User: What chemical problem does a binder face on the N-terminal SAM-like domain of this Geodermatophilus phage integrase?

Advisor: The site is mostly helical and mixes positive charges and small polar side chains with a few hydrophobic ones, so a binder must satisfy polar groups while fitting closely. All structures and binding effects here are computed, not measured.

User: The target is: MTVAAWSEQWLAAQTGIKPSTRYRYGSLLRTHVLPLWGRYRLADVTHAEVAAWVASLRSKASAPSTVRQAHRVFSLLLELAVRDGRIPAIRPPAFPCRG

The starting minibinder is: DLDFKELDKFLRRNTKGMPEAPMKYFREFRRLRREGASKREIRRALRSARRNSEYFAEAFNLARDEARHLQEMKRKARRKAKGGKGKKKKQ

Predicted complex (target, then binder):
Amino acid sequence: MTVAAWSEQWLAAQTGIKPSTRYRYGSLLRTHVLPLWGRYRLADVTHAEVAAWVASLRSKASAPSTVRQAHRVFSLLLELAVRDGRIPAIRPPAFPCRG
Amino acid sequence: DLDFKELDKFLRRNTKGMPEAPMKYFREFRRLRREGASKREIRRALRSARRNSEYFAEAFNLARDEARHLQEMKRKARRKAKGGKGKKKKQ
Repeated sequence: MTVAAWSEQWLAAQTGIKPSTRYRYGSLLRTHVLPLWGRYRLADVTHAEVAAWVASLRSKASAPSTVRQAHRVFSLLLELAVRDGRIPAIRPPAFPCRG
Repeated sequence: DLDFKELDKFLRRNTKGMPEAPMKYFREFRRLRREGASKREIRRALRSARRNSEYFAEAFNLARDEARHLQEMKRKARRKAKGGKGKKKKQ
């Protein structure tokens, strides 16, 4: 399963949030996450590669708030994938971050 | 001061997939720019749009942050180019 396919399912599952917040998540995914990650298999995502991606967003002069939000949305979708057993081996950086 | 050319670029990106009802606010922003409306009039229209639509407010906030950041990075680059020869007085 690719990150792109999972992101569609993940976004549809966000039923407890405001419709405008779900829209914002979709915009962040479309603009900042899926261009790089969309063709990745969920199982191939590593903590080290996610950290490198966050650094690359900062170096491209992306706004700090945009970097934080894009990173948070990607982390949330990966965390749900782990909990749903779709990625038993994944270690996303969001939980818990050793700082 | 927010650069409306950059804001237009980032709003266009961040309004993709927006429901049709709030899209009228993005179209109004672009129309006002095309017609040469004052900066004050444009700012007023944007404030009103943000109050009336949570969808537009979300797209605007993303676009504003990117536009402001790009403008700040350009300003820092100009200062760095000039300040590379700056003298610093030490006590």

Does the binder mutation pair p.Lys16Asp/p.Leu62Lys improve binding?

Advisor: No, predicted binding is far worse, with no reliable pose. Binder Lys16 originally lies against target Arg30, while binder Leu62 grazes target Arg24, Ser27, Leu28 and Gln69. Lysine near that arginine may be unwelcome, but either mutation could be responsible.

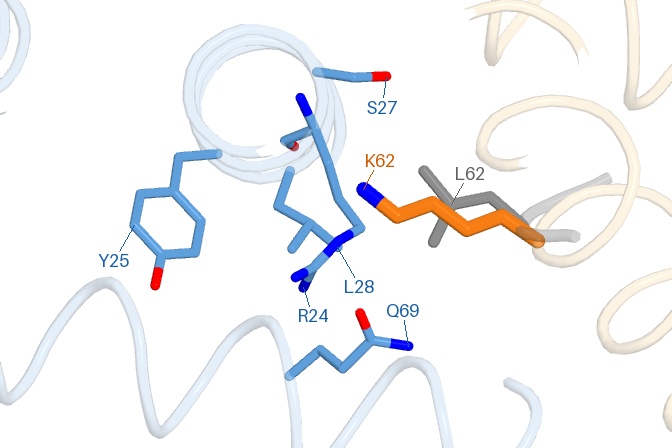
Mutation p.Leu62Lys overlaid on the earlier pose, old side chain gray and new orange, with target Arg24, Leu28 and Gln69 in blue. In every panel, a dashed line is a polar contact in that particular model; only those that persist from model to model count as bonds in the text.

User: Does p.Asn14Glu tighten or loosen the complex?

Advisor: Neither; modelled binding is about the same. Like asparagine, glutamate hydrogen-bonds to target Ser27 and, through its own backbone, to target Tyr23.

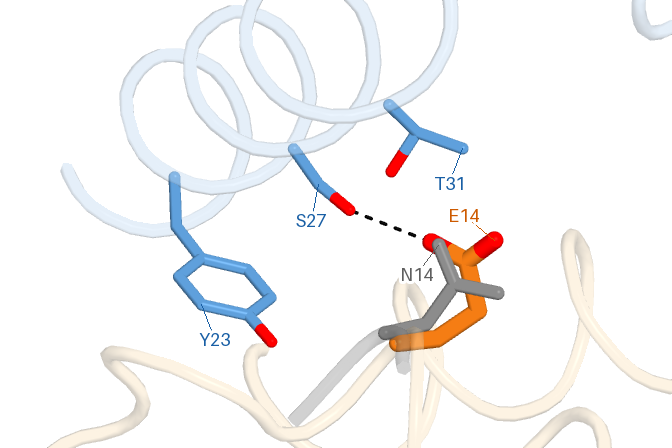
Mutation p.Asn14Glu with target Tyr23, Ser27 and Thr31.

User: Should p.Leu62Phe bind worse than the best design so far?

Advisor: Yes, far worse in the prediction, and no dependable pose emerges. Leucine makes only light contact, yet the space beside target Leu28 may not suit a rigid ring.

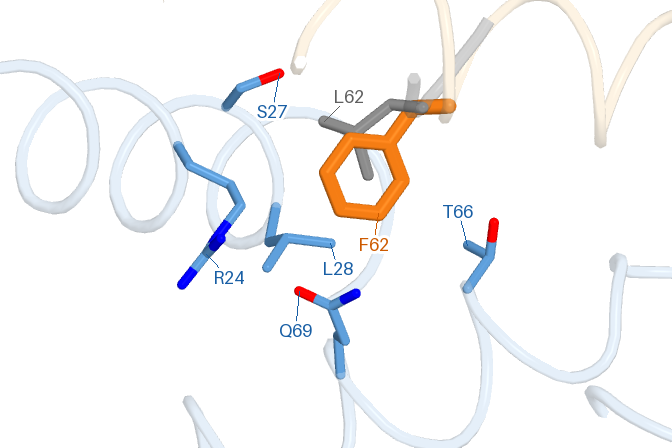
Mutation p.Leu62Phe with target Arg24, Leu28 and Gln69.

User: Does p.Glu58Arg/p.Ala59Thr compromise recognition?

Advisor: Yes, predicted recognition suffers severely, leaving the pose uncertain. Binder Glu58 normally forms a salt bridge with target Arg24, which arginine would plausibly repel. Replacing binder Ala59, which skims target Tyr23, may also contribute.

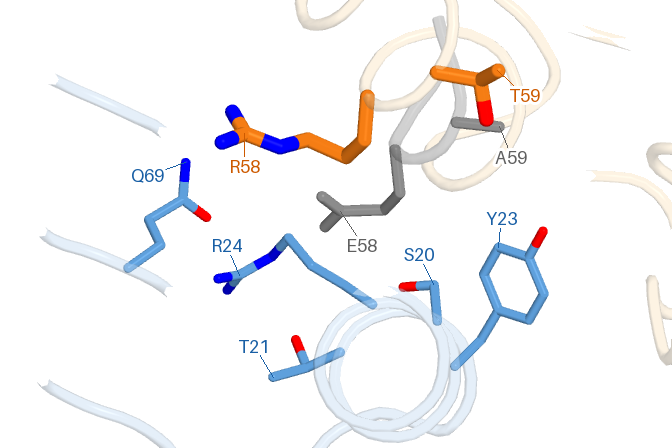
Mutations p.Glu58Arg/p.Ala59Thr overlaid on the earlier pose, with target Ser20, Tyr23 and Arg24.

User: Is p.Met18Trp an improvement?

Advisor: No, it's a large predicted step backward, without a trustworthy pose. Flexible methionine in the binder's loop rests on target Tyr23, where a bulky indole probably fits poorly.

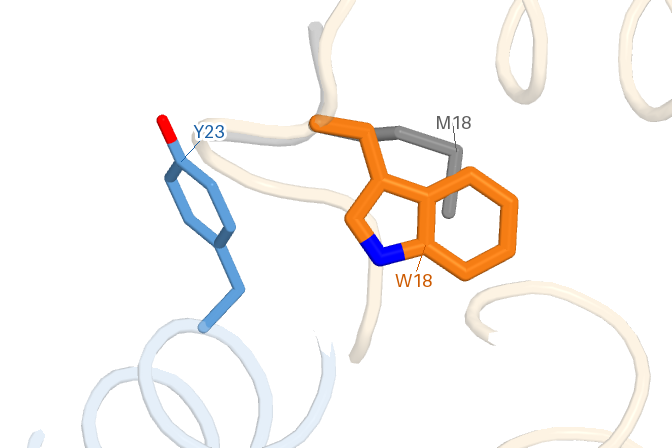
Mutation p.Met18Trp with target Tyr23.

User: Does p.Arg13Ile/p.Asn14Asp improve binding?

Advisor: No, computed binding is much worse. Isoleucine keeps arginine's contact with target Thr31. Aspartate trades the hydrogen bond to target Ser27 for a salt bridge with target Arg30, possibly a poor exchange, though neither mutation is isolated.

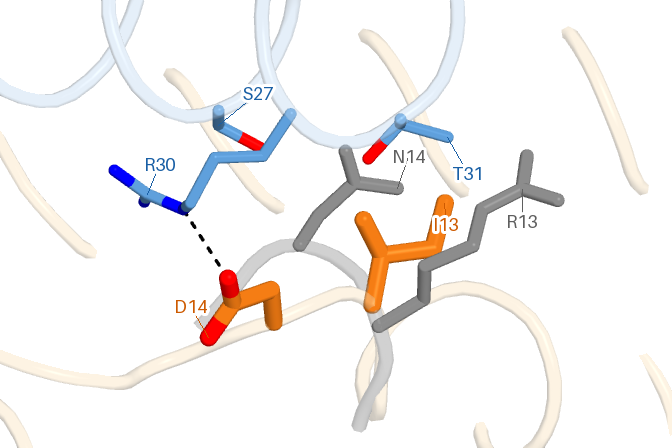
Mutations p.Arg13Ile/p.Asn14Asp with target Ser27, Arg30 and Thr31, the old binder overlaid on the new pose.

User: Does p.Met18Gln/p.Glu58Leu tighten or loosen the complex?

Advisor: It greatly loosens the modelled complex, which has no clear pose. Glutamine puts a polar group where methionine meets target Tyr23, and leucine cannot form a salt bridge with target Arg24. Either could be costly.

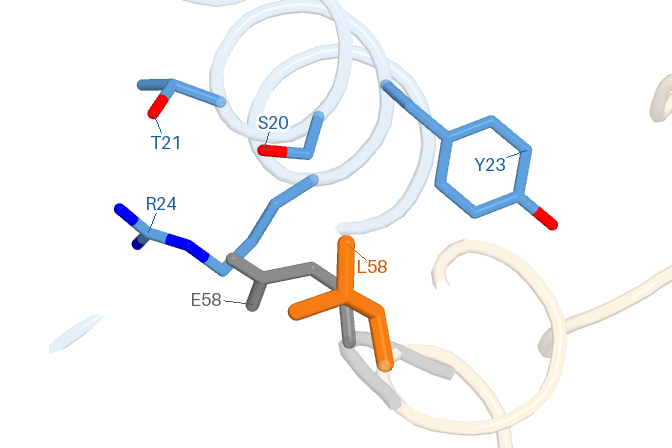
Mutation p.Glu58Leu with target Ser20, Tyr23 and Arg24.

User: Should p.Lys16Arg/p.Glu66Gln bind worse?

Advisor: Yes, it is expected to bind far worse. The new arginine brings positive charge close to target Arg30. Glutamine keeps glutamate's hydrogen bond to target Thr66 but loses the one to target Ala63's backbone, and the packing against both. These losses may outweigh a new contact between binder Leu62 and target Leu28.

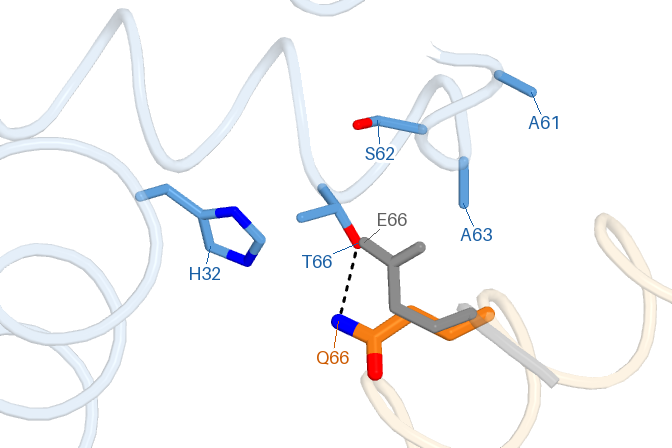
Mutation p.Glu66Gln with target Ala63 and Thr66.

User: Does p.Arg13Asn/p.Leu62Ala compromise recognition?

Advisor: Yes, badly, according to the prediction. Asparagine loses target Thr31, and alanine only grazes target Arg24. That arginine gains a hydrogen bond with binder Asn14 but loses its salt bridge with binder Glu58, suggesting the disturbance spreads.

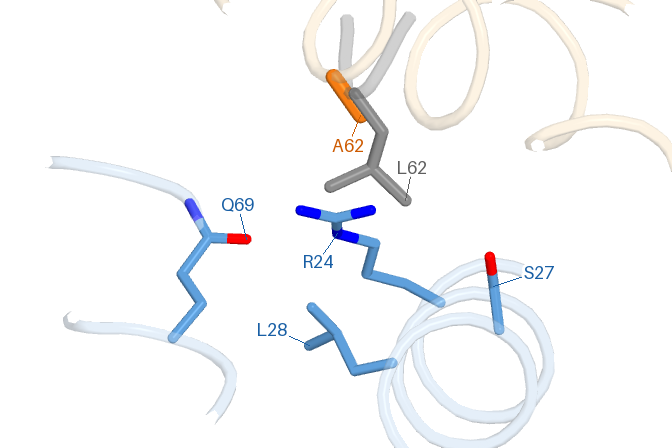
Mutation p.Leu62Ala with target Arg24, Ser27, Leu28 and Gln69.

User: Is p.Tyr55Trp/p.His69Lys an improvement?

Advisor: No, it's predicted to be a major setback, with no credible pose. Binder Tyr55 ordinarily covers target Pro19, Ser20 and Tyr23, while binder His69 hydrogen-bonds to the backbone of target Ala61 and Ser62. A larger ring or a flexible amine could spoil these fits.

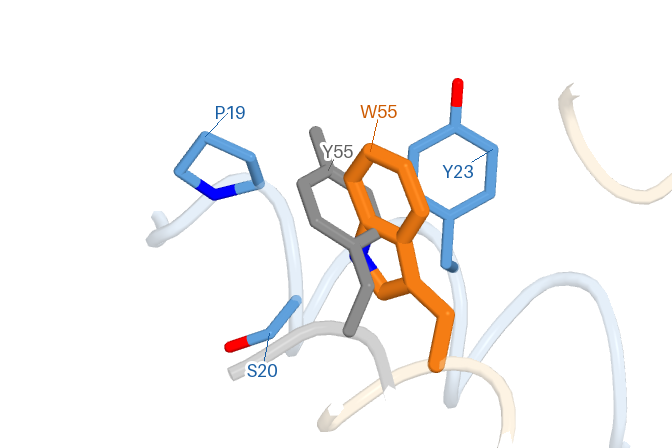
Mutation p.Tyr55Trp with target Pro19, Ser20 and Tyr23.

User: Does p.Gly17Ser/p.Glu66Ala improve binding?

Advisor: No, predicted binding falls sharply and the pose is unresolved. Alanine cannot make glutamate's hydrogen bonds to target Ala63 and Thr66. Serine might also constrain the binder's loop, where glycine brushes target Tyr23.

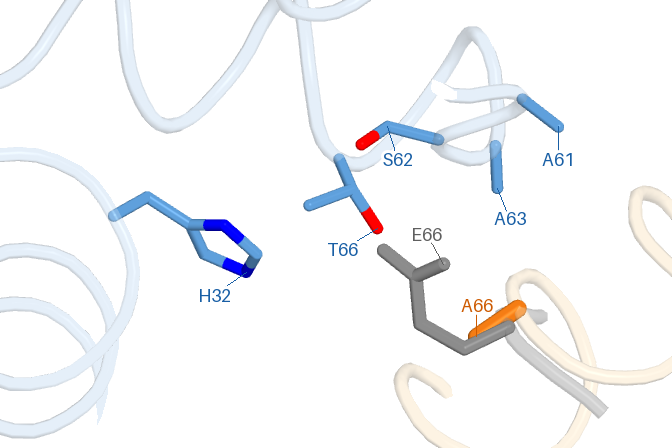
Mutation p.Glu66Ala overlaid on the earlier pose, with target Ala63 and Thr66.

User: Does p.Asn14His tighten or loosen the complex?

Advisor: It tightens the modelled complex, making this the best design so far. Histidine preserves the hydrogen bonds to target Tyr23 and Ser27 and adds packing against target Thr31, perhaps thanks to its ring. Binder Leu62 now meets target Leu28, binder Met73 meets target Ala61, and binder Glu66 swaps its hydrogen bond from target Ala63 to His32.

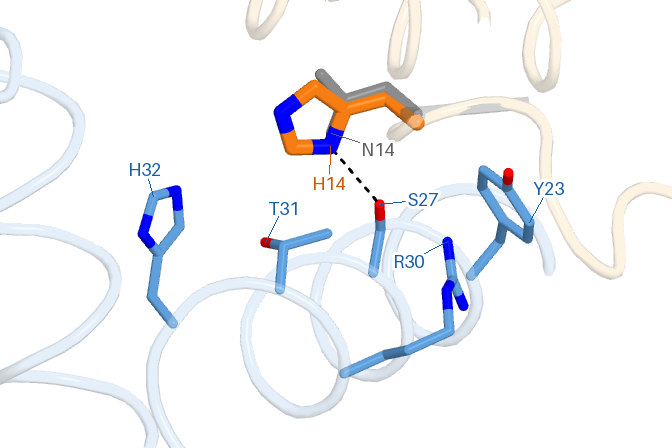
Mutation p.Asn14His with target Tyr23, Ser27 and Thr31.

User: With that histidine in place, should p.Arg13Pro/p.Lys74Arg bind worse?

Advisor: No, it is expected to bind better, so both mutations carry forward. Proline loses the backbone hydrogen bond that binder Arg13 now makes to target Arg30, and only brushes target Ser27 and Thr31. Position 74 has no lasting contact either way, so local contacts don't explain the gain. A subtle repositioning might: binder Glu58 and Ala59 settle against target Tyr23, and binder Glu66 returns from target His32 to Ala63.

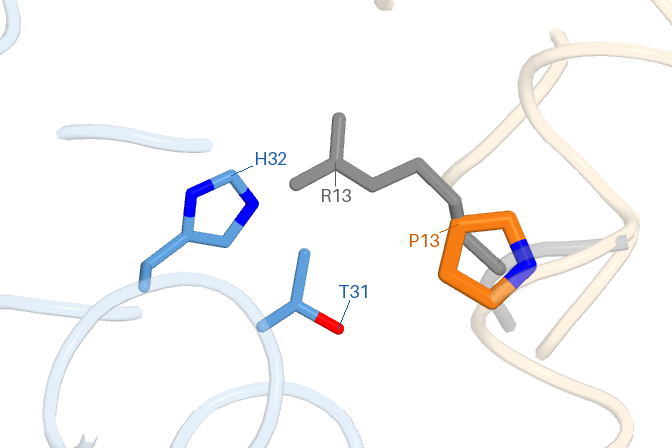
Mutation p.Arg13Pro with target Thr31 and His32.

User: Does p.Lys16Glu compromise recognition?

Advisor: No, predicted recognition is essentially unaffected, and lysine stays. Both residues lie against target Arg30 and hydrogen-bond to it through their own backbone, which may explain why reversing the charge matters little.

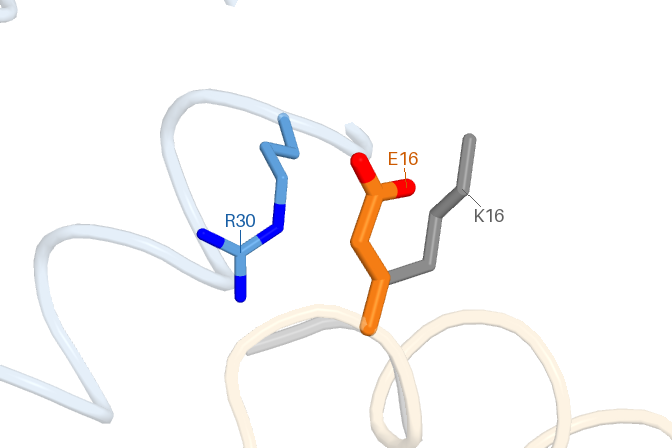
Mutation p.Lys16Glu with target Arg30.

User: Is p.Met18Tyr an improvement?

Advisor: No, it's a long way backward in the model. Tyrosine makes only glancing contact with target Tyr23, and binder Glu58 and Ala59 lose their packing there too. As with tryptophan, a ring seems to fit less well than methionine.

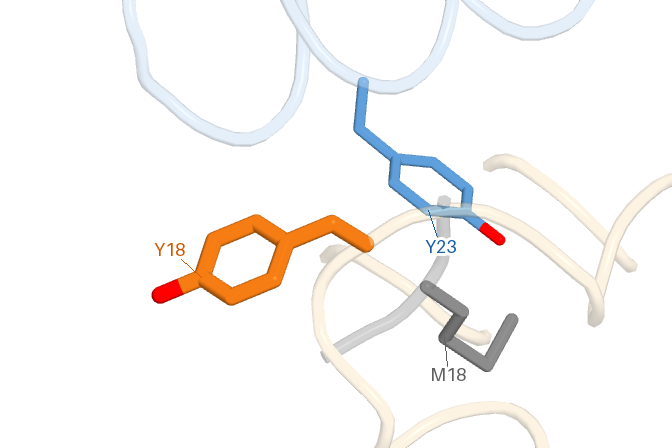
Mutation p.Met18Tyr with target Tyr23.

User: Does p.Pro13Asn/p.Leu62Ala improve binding?

Advisor: No, computed binding is far worse, with no convincing pose. Alanine is probably too short to keep leucine's contact with target Leu28, but it again comes with asparagine at binder position 13, so their effects remain entangled.

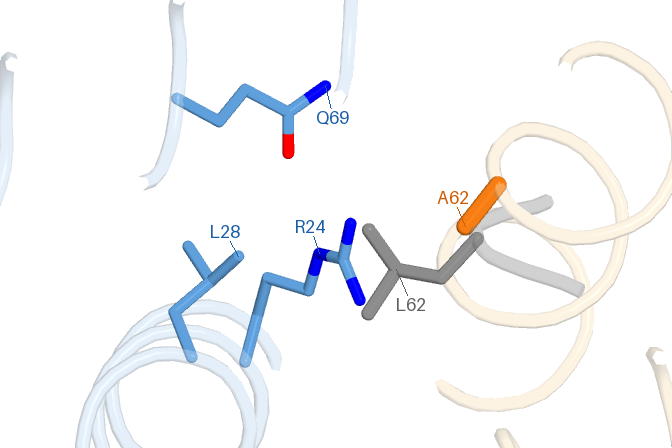
Mutation p.Leu62Ala with target Arg24, Leu28 and Gln69.

User: Does p.Lys16Leu/p.Leu62Val tighten or loosen the complex?

Advisor: It loosens the predicted complex greatly. The new leucine keeps lysine's contacts with target Arg30, but valine loses target Leu28 and merely skims target Thr66 and Gln69. Binder Glu58 loses packing against target Ser20 and Tyr23, as does binder Ala59 against Tyr23. The shorter valine is the likelier cause, though it isn't isolated.

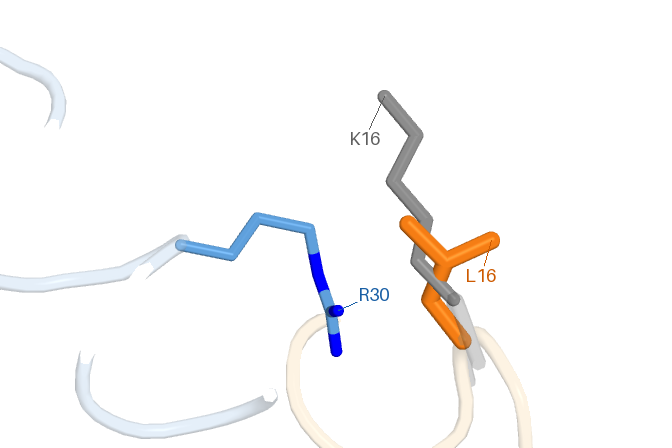
Mutation p.Lys16Leu with target Arg30.

User: Which design is best overall?

Advisor: The one carrying p.Arg13Pro/p.Asn14His/p.Lys74Arg, predicted to bind far better than the start, with a confidently modelled interface: DLDFKELDKFLRPHTKGMPEAPMKYFREFRRLRREGASKREIRRALRSARRNSEYFAEAFNLARDEARHLQEMRRKARRKAKGGKGKKKKQ

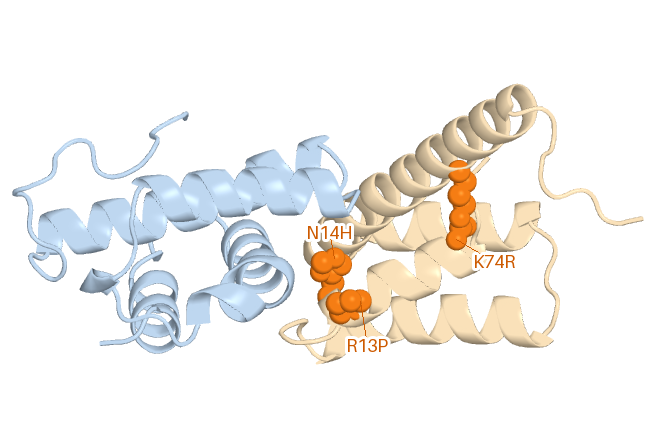
The final complex, target pale blue and binder pale orange, with side chains that differ from the start as orange spheres.

User: What does this target want from a binder?

Advisor: The predictions favor a close fit around target Tyr23, supplied by binder Met18, Tyr55, Glu58 and Ala59, and a medium-sized aliphatic residue, binder Leu62, against target Leu28. At binder position 14 they favor histidine, hydrogen-bonded to target Ser27. Proline at 13 and arginine at 74 are supported only as a pair, while 16 accepts lysine or glutamate.

The modelled interface also uses acidic side chains: binder Glu54 and Glu58 pair with target Lys18 and Arg24, and binder Asp65 and Glu66 hydrogen-bond to target Ser65 and Thr66. Binder His69 and Met73 rest on the target loop around Ala61. Of these, positions 54, 65 and 73 are never varied.

The predictions argue against aromatic replacements at binder positions 18 and 62. Shortening Leu62, removing the charge of Glu58 or Glu66, and replacing Tyr55 or His69 also look unfavorable, though that evidence comes only from paired mutations.